Substitutions in a nanobody designed against GrlR

The nanobody covered a stretch of β-strands and adjoining loop residues on GrlR, a negative regulator of type III secretion, here from Propionispira. All structures were computed, and every gain, loss or lack of change in binding is likewise a calculated estimate rather than a measurement.

Target sequence: MEKSLWSVDFHSHDLSFGSGIVAFIENTVVGGDLSFYYVGTYSEKNDELSATVTITQFSPGISVFGQLKECTVIITGKRENSKISFSGYVDQHPELEVVAYMEKLTNI

Starting nanobody: DVQLQESGGGLVQAGGSLRLSCAASGSVDDLAVMGWWRQAPGKEREFVARIDSEGDIELADSVKGRFTISIDSAENTLALQMNRLKPEDTAVYYCFAFKFKRYWGQGTQVTVSS

A model of the two together, with the target as the first chain:
Amino acid sequence: MEKSLWSVDFHSHDLSFGSGIVAFIENTVVGGDLSFYYVGTYSEKNDELSATVTITQFSPGISVFGQLKECTVIITGKRENSKISFSGYVDQHPELEVVAYMEKLTNI
Amino acid sequence: DVQLQESGGGLVQAGGSLRLSCAASGSVDDLAVMGWWRQAPGKEREFVARIDSEGDIELADSVKGRFTISIDSAENTLALQMNRLKPEDTAVYYCFAFKFKRYWGQGTQVTVSS
């Protein structure tokens, strides 16, 4: 996947919970929003992405993951041109679904 | 869709071994994760082991050194080798798979007697 910067919009139970910025850099995905930063790895095959991302709170805020200060999410996504739809779950809490929509902002 | 069927559970003495198998059928060629979770009576389901499509393995701390996870791609079968079993390993063991959706098996009972 090309080195690039993307917007991300998070959803749970049909509600939007926040927006952030994500960069794909080689095999690494990094990003953040107002309250959390993200660090993880990803792979891509045939316009499908698989990622394992650790999300860590760095400032006070409402978490879509309840009271967890840090969690790992396991997600897969399908890329269509400049858009990616992700779905997955929280590693330690597979009942917690994660859905994210991403749009490409720029190449880096 | 993916269907998962566990087998290999049973009663075993403490210190013994069991091998669980999970047969996967349906749209199985591109699963991102397969793994095992377990649930003891009155407790929440807990993570045991997973393997991803790159072959990377994660094990729960409580089973490291005792359990081994593997996949037989020719048979689309996930295995969990459980050695040096303890009474606290007693649980229903669930096969788990993930790609876009989460898939669960029906579970197989493992009982470890002292």

Residues are numbered sequentially along each chain, without an antibody numbering scheme. Initially, CDR3 residues F96, F98 and F100 lay against the strands around target I74 to K78 and S87 to Y89. Binder R50 and K99 formed salt bridges with target D91 and E48, respectively, while binder W37, R102 and W104 met the loop containing target P94.

Trial 1 introduced V33->A/R102->K and was predicted to improve binding greatly. In CDR1, alanine settled against target I74, which valine had only grazed. In CDR3, lysine gave up arginine's contact with target Y89, kept the hydrogen bond to the backbone of P94, packed against that proline and added a salt bridge with E97. Binder D52 also gained a hydrogen bond to target T52, while binder W104 left P94. Closer packing and the new charge pair may both have helped, and both substitutions were carried forward.

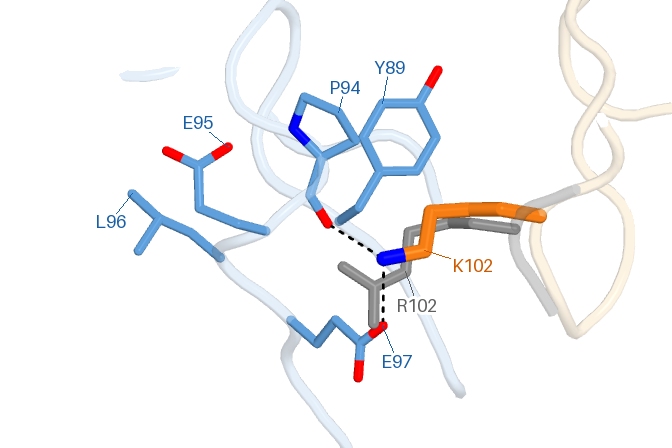
R102->K near target Y89, P94 and E97, with the old side chain gray, the new one orange and target residues blue. Here and below, any dashes link polar atoms that lie close in one sampled model; a bond that most other predictions lack is treated as absent in the text.

Trial 2, F100->K, came out far behind the running best in the prediction. The phenylalanine had rested on target E48, T76, G77 and K78, with its backbone hydrogen-bonded to T76 and S87. The variant could not be placed reliably. A flexible, charged chain is probably a poor replacement for a flat ring over a glycine, especially beside target K78.

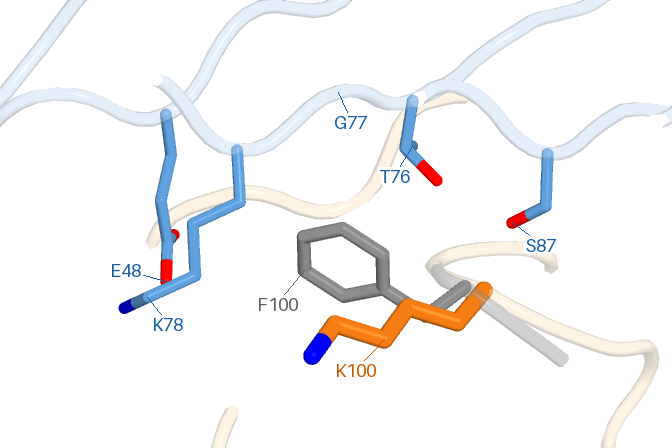
F100->K laid onto the earlier design's pose, near target E48, T76, G77 and K78.

With F98->N/K102->Y, trial 3 was expected to give a much weaker binder. No dependable binding mode emerged. The pair removed both the ring covering target I74 to T76, G88 and Y89 and the charge paired with target E97, and either loss could have been responsible.

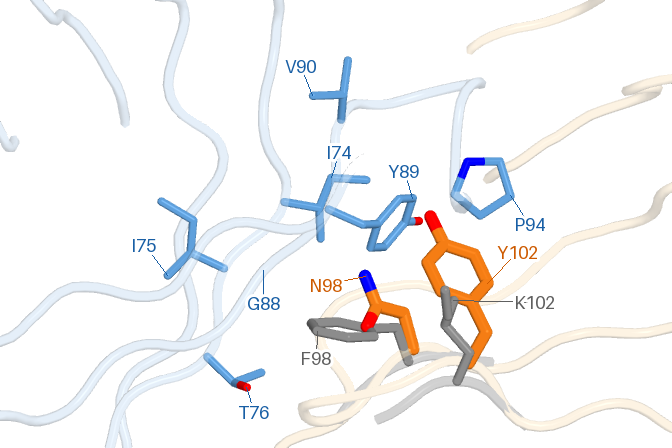
F98->N/K102->Y laid onto the earlier design's pose, near target I74, G88, Y89 and P94.

In trial 4, F96->Y/F98->W was predicted to impair binding severely. The original rings had lain side by side in CDR3, both touching target Y89. With both enlarged, the nanobody's position on the target became uncertain.

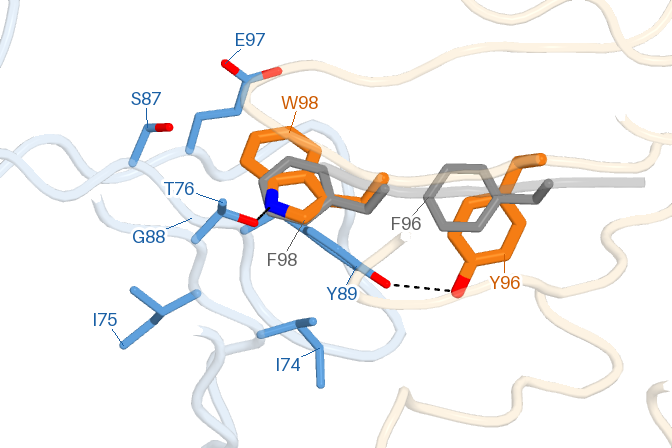
F96->Y/F98->W near target I74, T76, S87 and Y89.

Trial 5 tested F98->W alone, which was predicted to be harmless but no improvement. Tryptophan traded packing on target I74 to T76 for hydrogen bonds to T76 and the S87 backbone, and lay across S87 to Y89 and E97. Binder F96 and W104 also reached target P94. The substitution was not kept, but its tolerance pointed to the added hydroxyl at position 96 as the difficulty in trial 4, at least beside tryptophan.

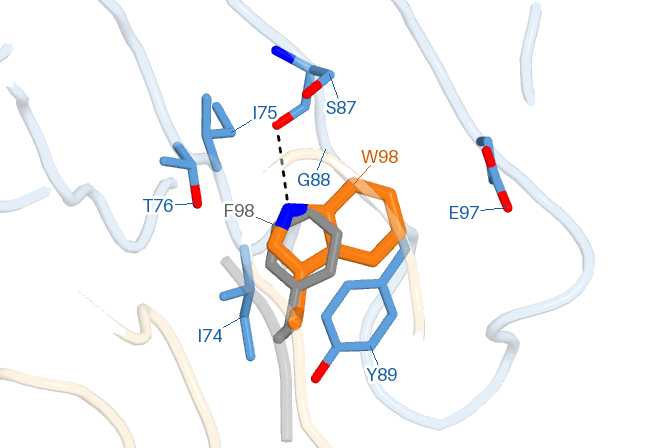
F98->W near target I74, T76, S87, Y89 and E97.

A32->S, in CDR1, came out ahead in the prediction for trial 6. Alanine had only brushed the target, whereas serine hydrogen-bonded to target S50 and T76. Some packing by binder A33, F98 and F100 was lost, though F98 gained target S87. A small hydroxyl side chain apparently suited these two hydroxyl-bearing neighbours, and the variant became the running best.

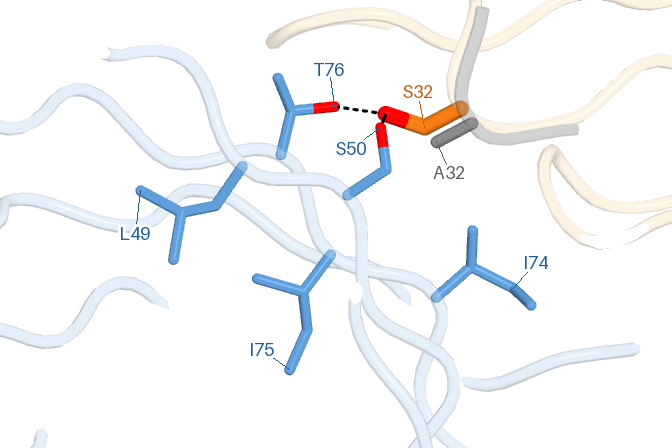
A32->S near target S50, I74 and T76.

Trial 7 combined D52->T/F98->W and was expected to yield a stronger binder. In CDR2, threonine lost aspartate's hydrogen bond to target T52 and made only glancing contact. Tryptophan again bonded to target T76 and the S87 backbone, binder A33 regained target I74, and binder F96 and W104 met P94. Since tryptophan had been neutral before S32 was present, the gain could reflect removal of the aspartate's charge, a better setting for the ring, or both. Both substitutions were retained.

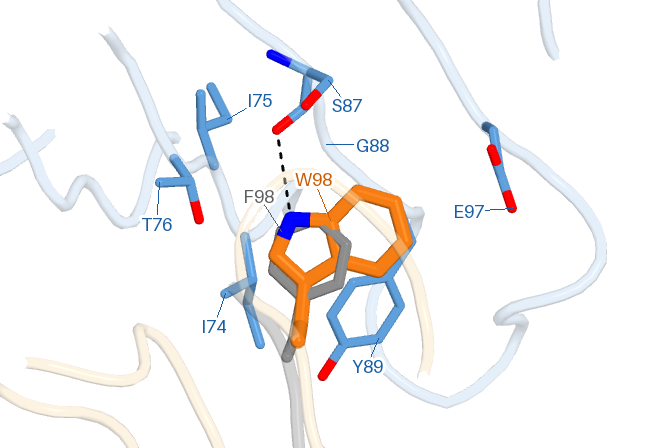
F98->W near target T76, S87, Y89 and E97.

S32->N/R50->S, in trial 8, was predicted to be very harmful. It replaced the serine bonded to target S50 and T76, along with the CDR2 arginine that packed on target I74 and paired with D91. The model found no reliable placement, and the two effects could not be separated.

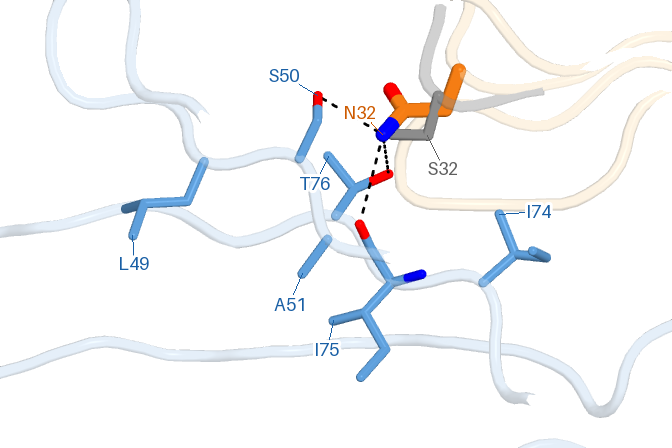
S32->N near target S50, I74 and T76.

Trial 9 made E58->P in CDR2 and fell far behind in the prediction. Glutamate had scarcely reached target Q92, and proline made no lasting contact. Binder D30 and E54 found new contacts, but A33 left target I74 and W98 lost its bond to the S87 backbone. Proline, which restricts the backbone and lacks an amide hydrogen, may have distorted the binder's own structure.

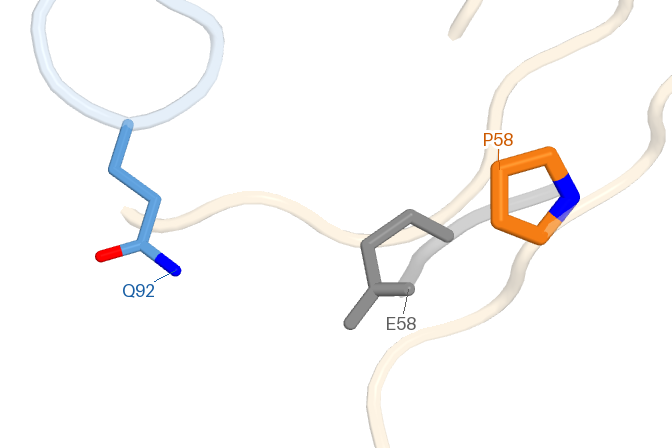
E58->P near target Q92.

In trial 10, S32->Y was predicted to impair binding. The ring spread over target S50, A51, I74 and T76 and hydrogen-bonded to target T52, but serine's bonds were gone. Binder A33 and R50 both lost target I74, and W98 lost its S87 backbone bond, suggesting that the bulky ring made its contacts at its neighbours' expense.

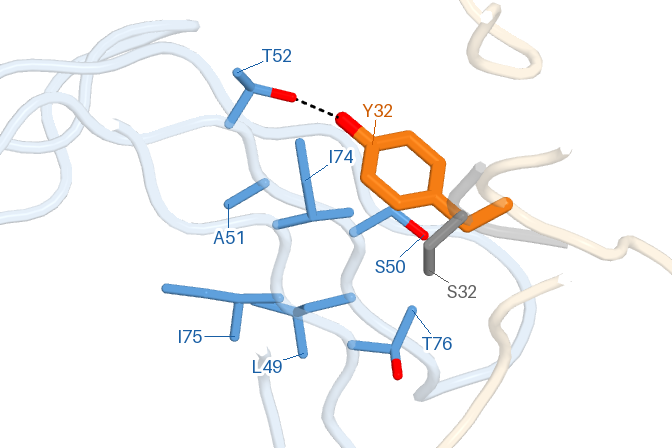
S32->Y near target S50, A51, T52, I74 and T76.

The E54->Y/W98->Y variant of trial 11 was expected to be a far weaker binder. In CDR2, glutamate had lightly touched target T41 to S43, while tyrosine packed and hydrogen-bonded along target S50 to T52. Y98 bonded to target S87 and G88 but lacked tryptophan's contacts with T76 and E97. Packing of binder A33 and R50 on target I74, and of F96 on P94, also disappeared. The new contacts apparently did not compensate, though neither substitution was isolated.

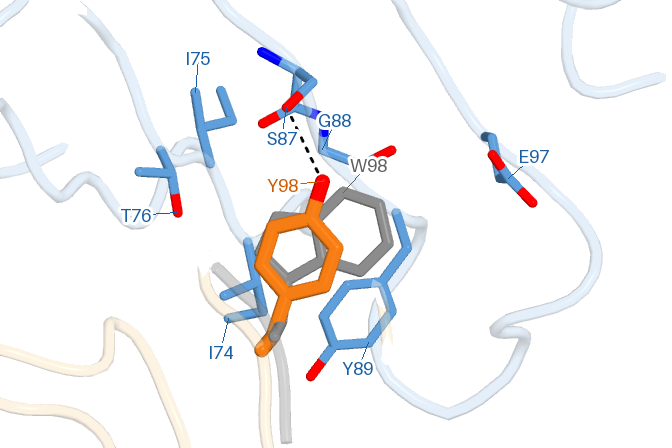
W98->Y near target T76, S87, G88, Y89 and E97.

Trial 12, T52->N/K102->L, was predicted to do great harm and left the binding mode unresolved. Binder T52 had little contact to lose, whereas leucine could not reproduce lysine's side-chain interactions at target E97 and the P94 backbone. Position 102 was therefore the likelier cause, although this pair could not establish it.

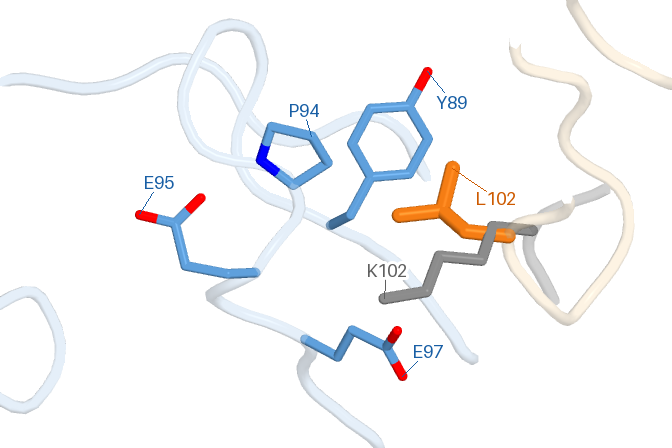
K102->L near target Y89, P94 and E97.

In trial 13, L31->F was predicted to be helpful. Neither side chain at this CDR1 position touched the target consistently, but neighbouring S32 gained a hydrogen bond to the backbone of target I75. The benefit may have come indirectly from the loop's shape. This variant became the running best.

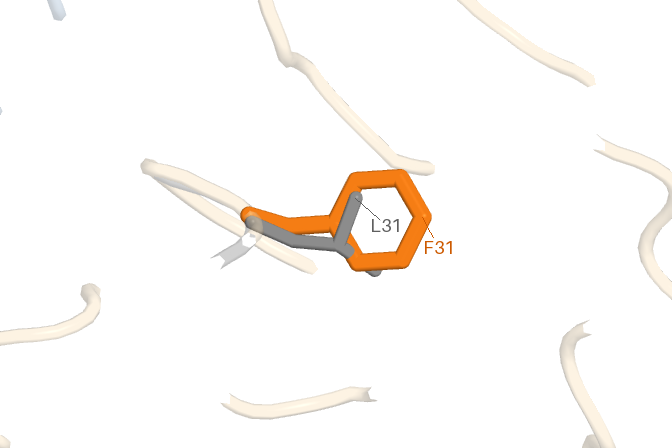
L31->F, with no target residue close enough to be drawn.

F96->I came out well behind in the prediction for trial 14, by a large margin. Phenylalanine had packed against target Y89 and P94, but isoleucine held neither, and binder A33 and R50 lost target I74. Hydrophobicity alone seemed insufficient here; the ring's reach and flat shape probably mattered.

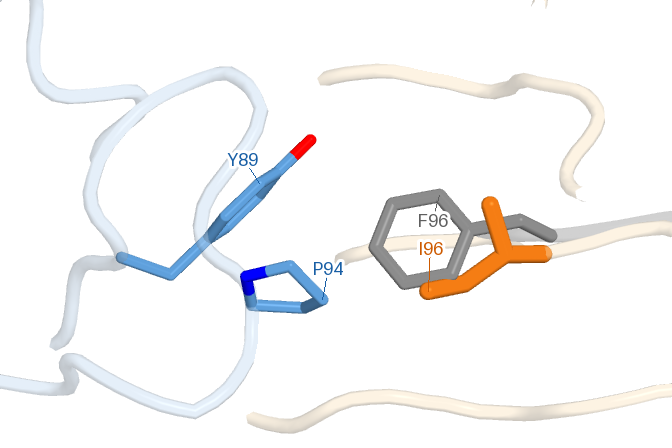
F96->I near target Y89 and P94.

Trial 15 introduced K102->V, which was predicted to impair binding sharply. Short, nonpolar valine offered nothing to replace the salt bridge with target E97 or the bond to the P94 backbone, and no convincing complex resulted. This supported a role for position 102 in trials 3 and 12.

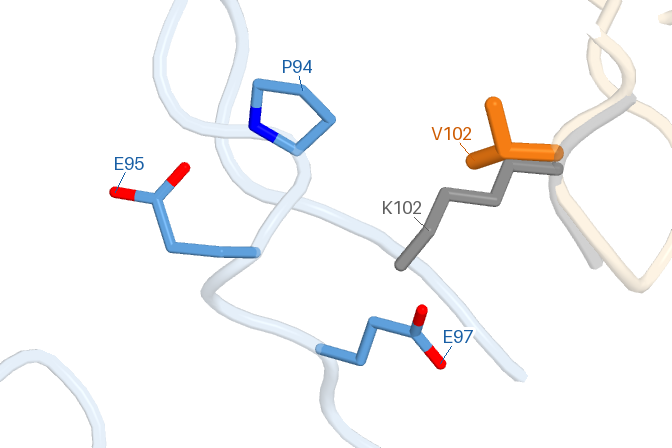
K102->V near target P94, E95 and E97.

E54->S, in trial 16, left predicted binding essentially unchanged. In the running best, glutamate now packed on target T41 and Y42 and hydrogen-bonded to T41 and the S43 backbone. Serine kept none of these contacts, suggesting that they contributed little. It was not adopted.

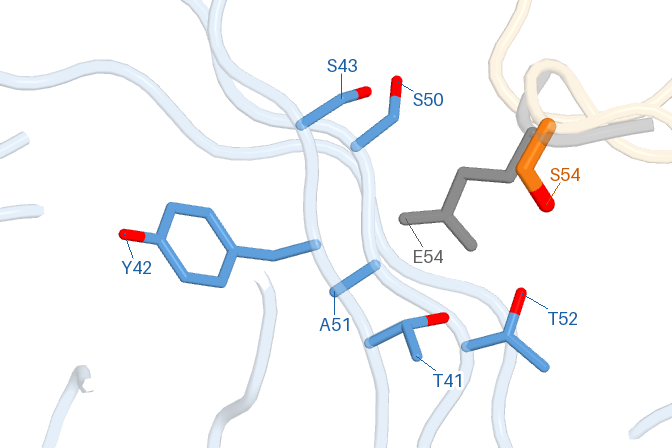
E54->S near target T41, Y42 and S43.

Trial 17, E54->N, also came out level in the prediction. Asparagine preserved only the hydrogen bond to target T41. This position appeared to need neither length nor negative charge, and glutamate stayed.

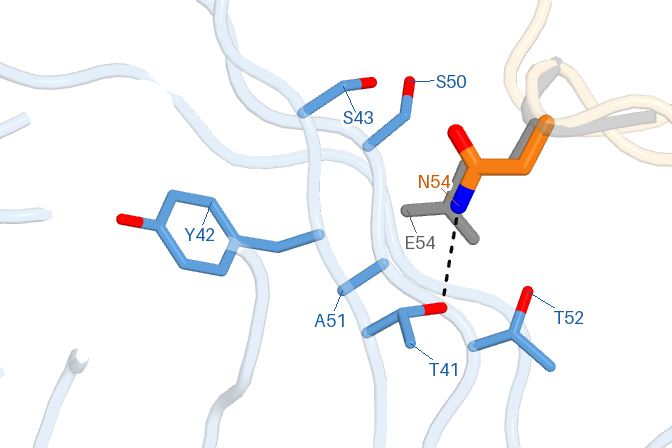
E54->N near target T41, Y42 and S43.

With T52->K/F100->I, trial 18 was expected to produce a much weaker binder. It put a long, charged chain where threonine had skimmed target T52 and I74, and removed the ring lying on target T76 to K78. The variant had no trustworthy placement. Losing the ring was a plausible cause, as in trial 2, but lysine may have contributed.

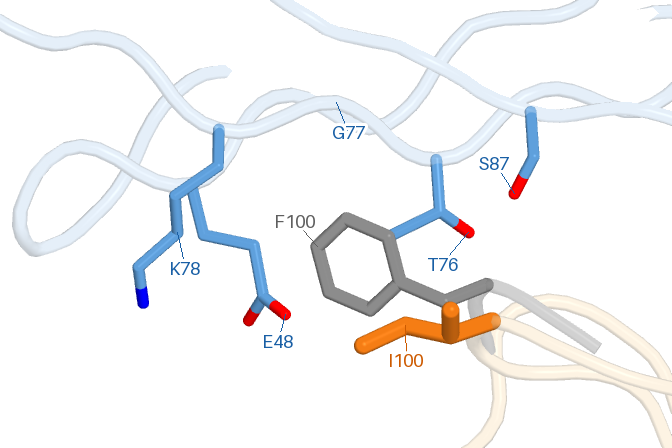
F100->I near target T76, G77, K78 and S87.

In trial 19, S32->V was predicted to be strongly harmful. Valine packed on target S50 and T76 but could not make serine's hydrogen bonds to them or to the I75 backbone. Binder D30 lost a salt bridge with target K45, and W98 its bond to the S87 backbone. Since alanine had been tolerated, branched bulk probably added to the cost of losing the hydroxyl.

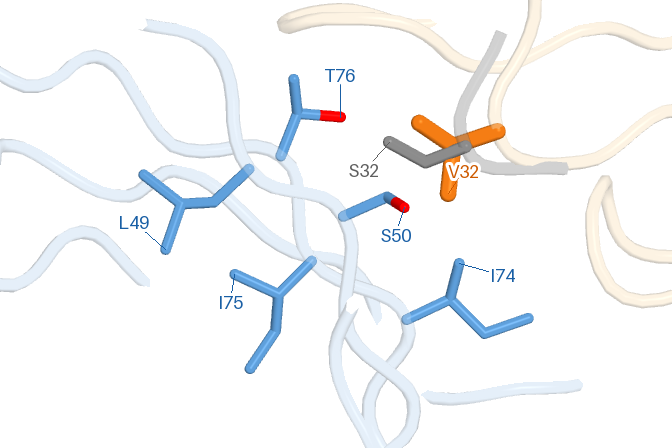
S32->V near target S50, I75 and T76.

The best design overall was that of trial 13, carrying L31->F/A32->S/V33->A/D52->T/F98->W/R102->K. It was expected to be a far stronger binder than the starting nanobody, and its interface was modelled with confidence.

Final nanobody: DVQLQESGGGLVQAGGSLRLSCAASGSVDDFSAMGWWRQAPGKEREFVARITSEGDIELADSVKGRFTISIDSAENTLALQMNRLKPEDTAVYYCFAWKFKKYWGQGTQVTVSS

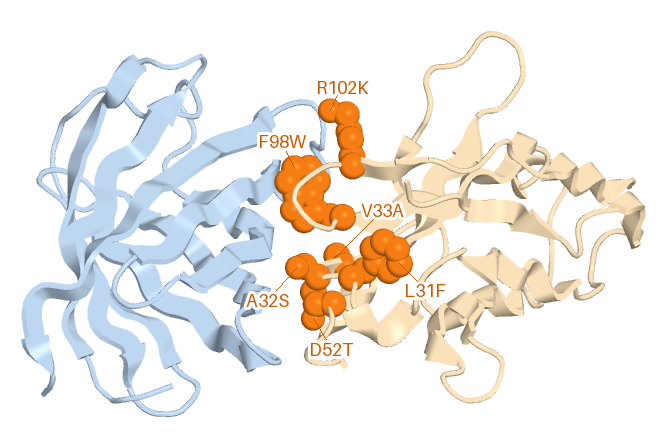
The whole final complex, with the target pale blue, the binder pale orange and side chains that differ from the start as orange spheres.

For this surface, the predictions favored aromatic CDR3 side chains: phenylalanine at 96 against target Y89 and P94, tryptophan or phenylalanine at 98 over G88 and Y89, and phenylalanine at 100 over T76 to K78. They also favored lysine at binder position 102 facing target E97, and serine at 32 bonding to target S50, T76 and the I75 backbone. Phenylalanine at 31 seemed to help indirectly, while A33 and T52 were gained only in pairs. Binder R50 and K99 supplied salt bridges but were never tested alone, and position 54 accepted smaller polar residues. The predictions argued against replacing the rings at 96 or 100 with non-aromatic chains, tyrosine at 96 beside W98, uncharged residues at 102, side chains larger than serine at 32, and proline at 58. Added contacts were not favored when they came at the cost of packing on target I74 and the hydrogen bond from binder W98 to the target S87 backbone.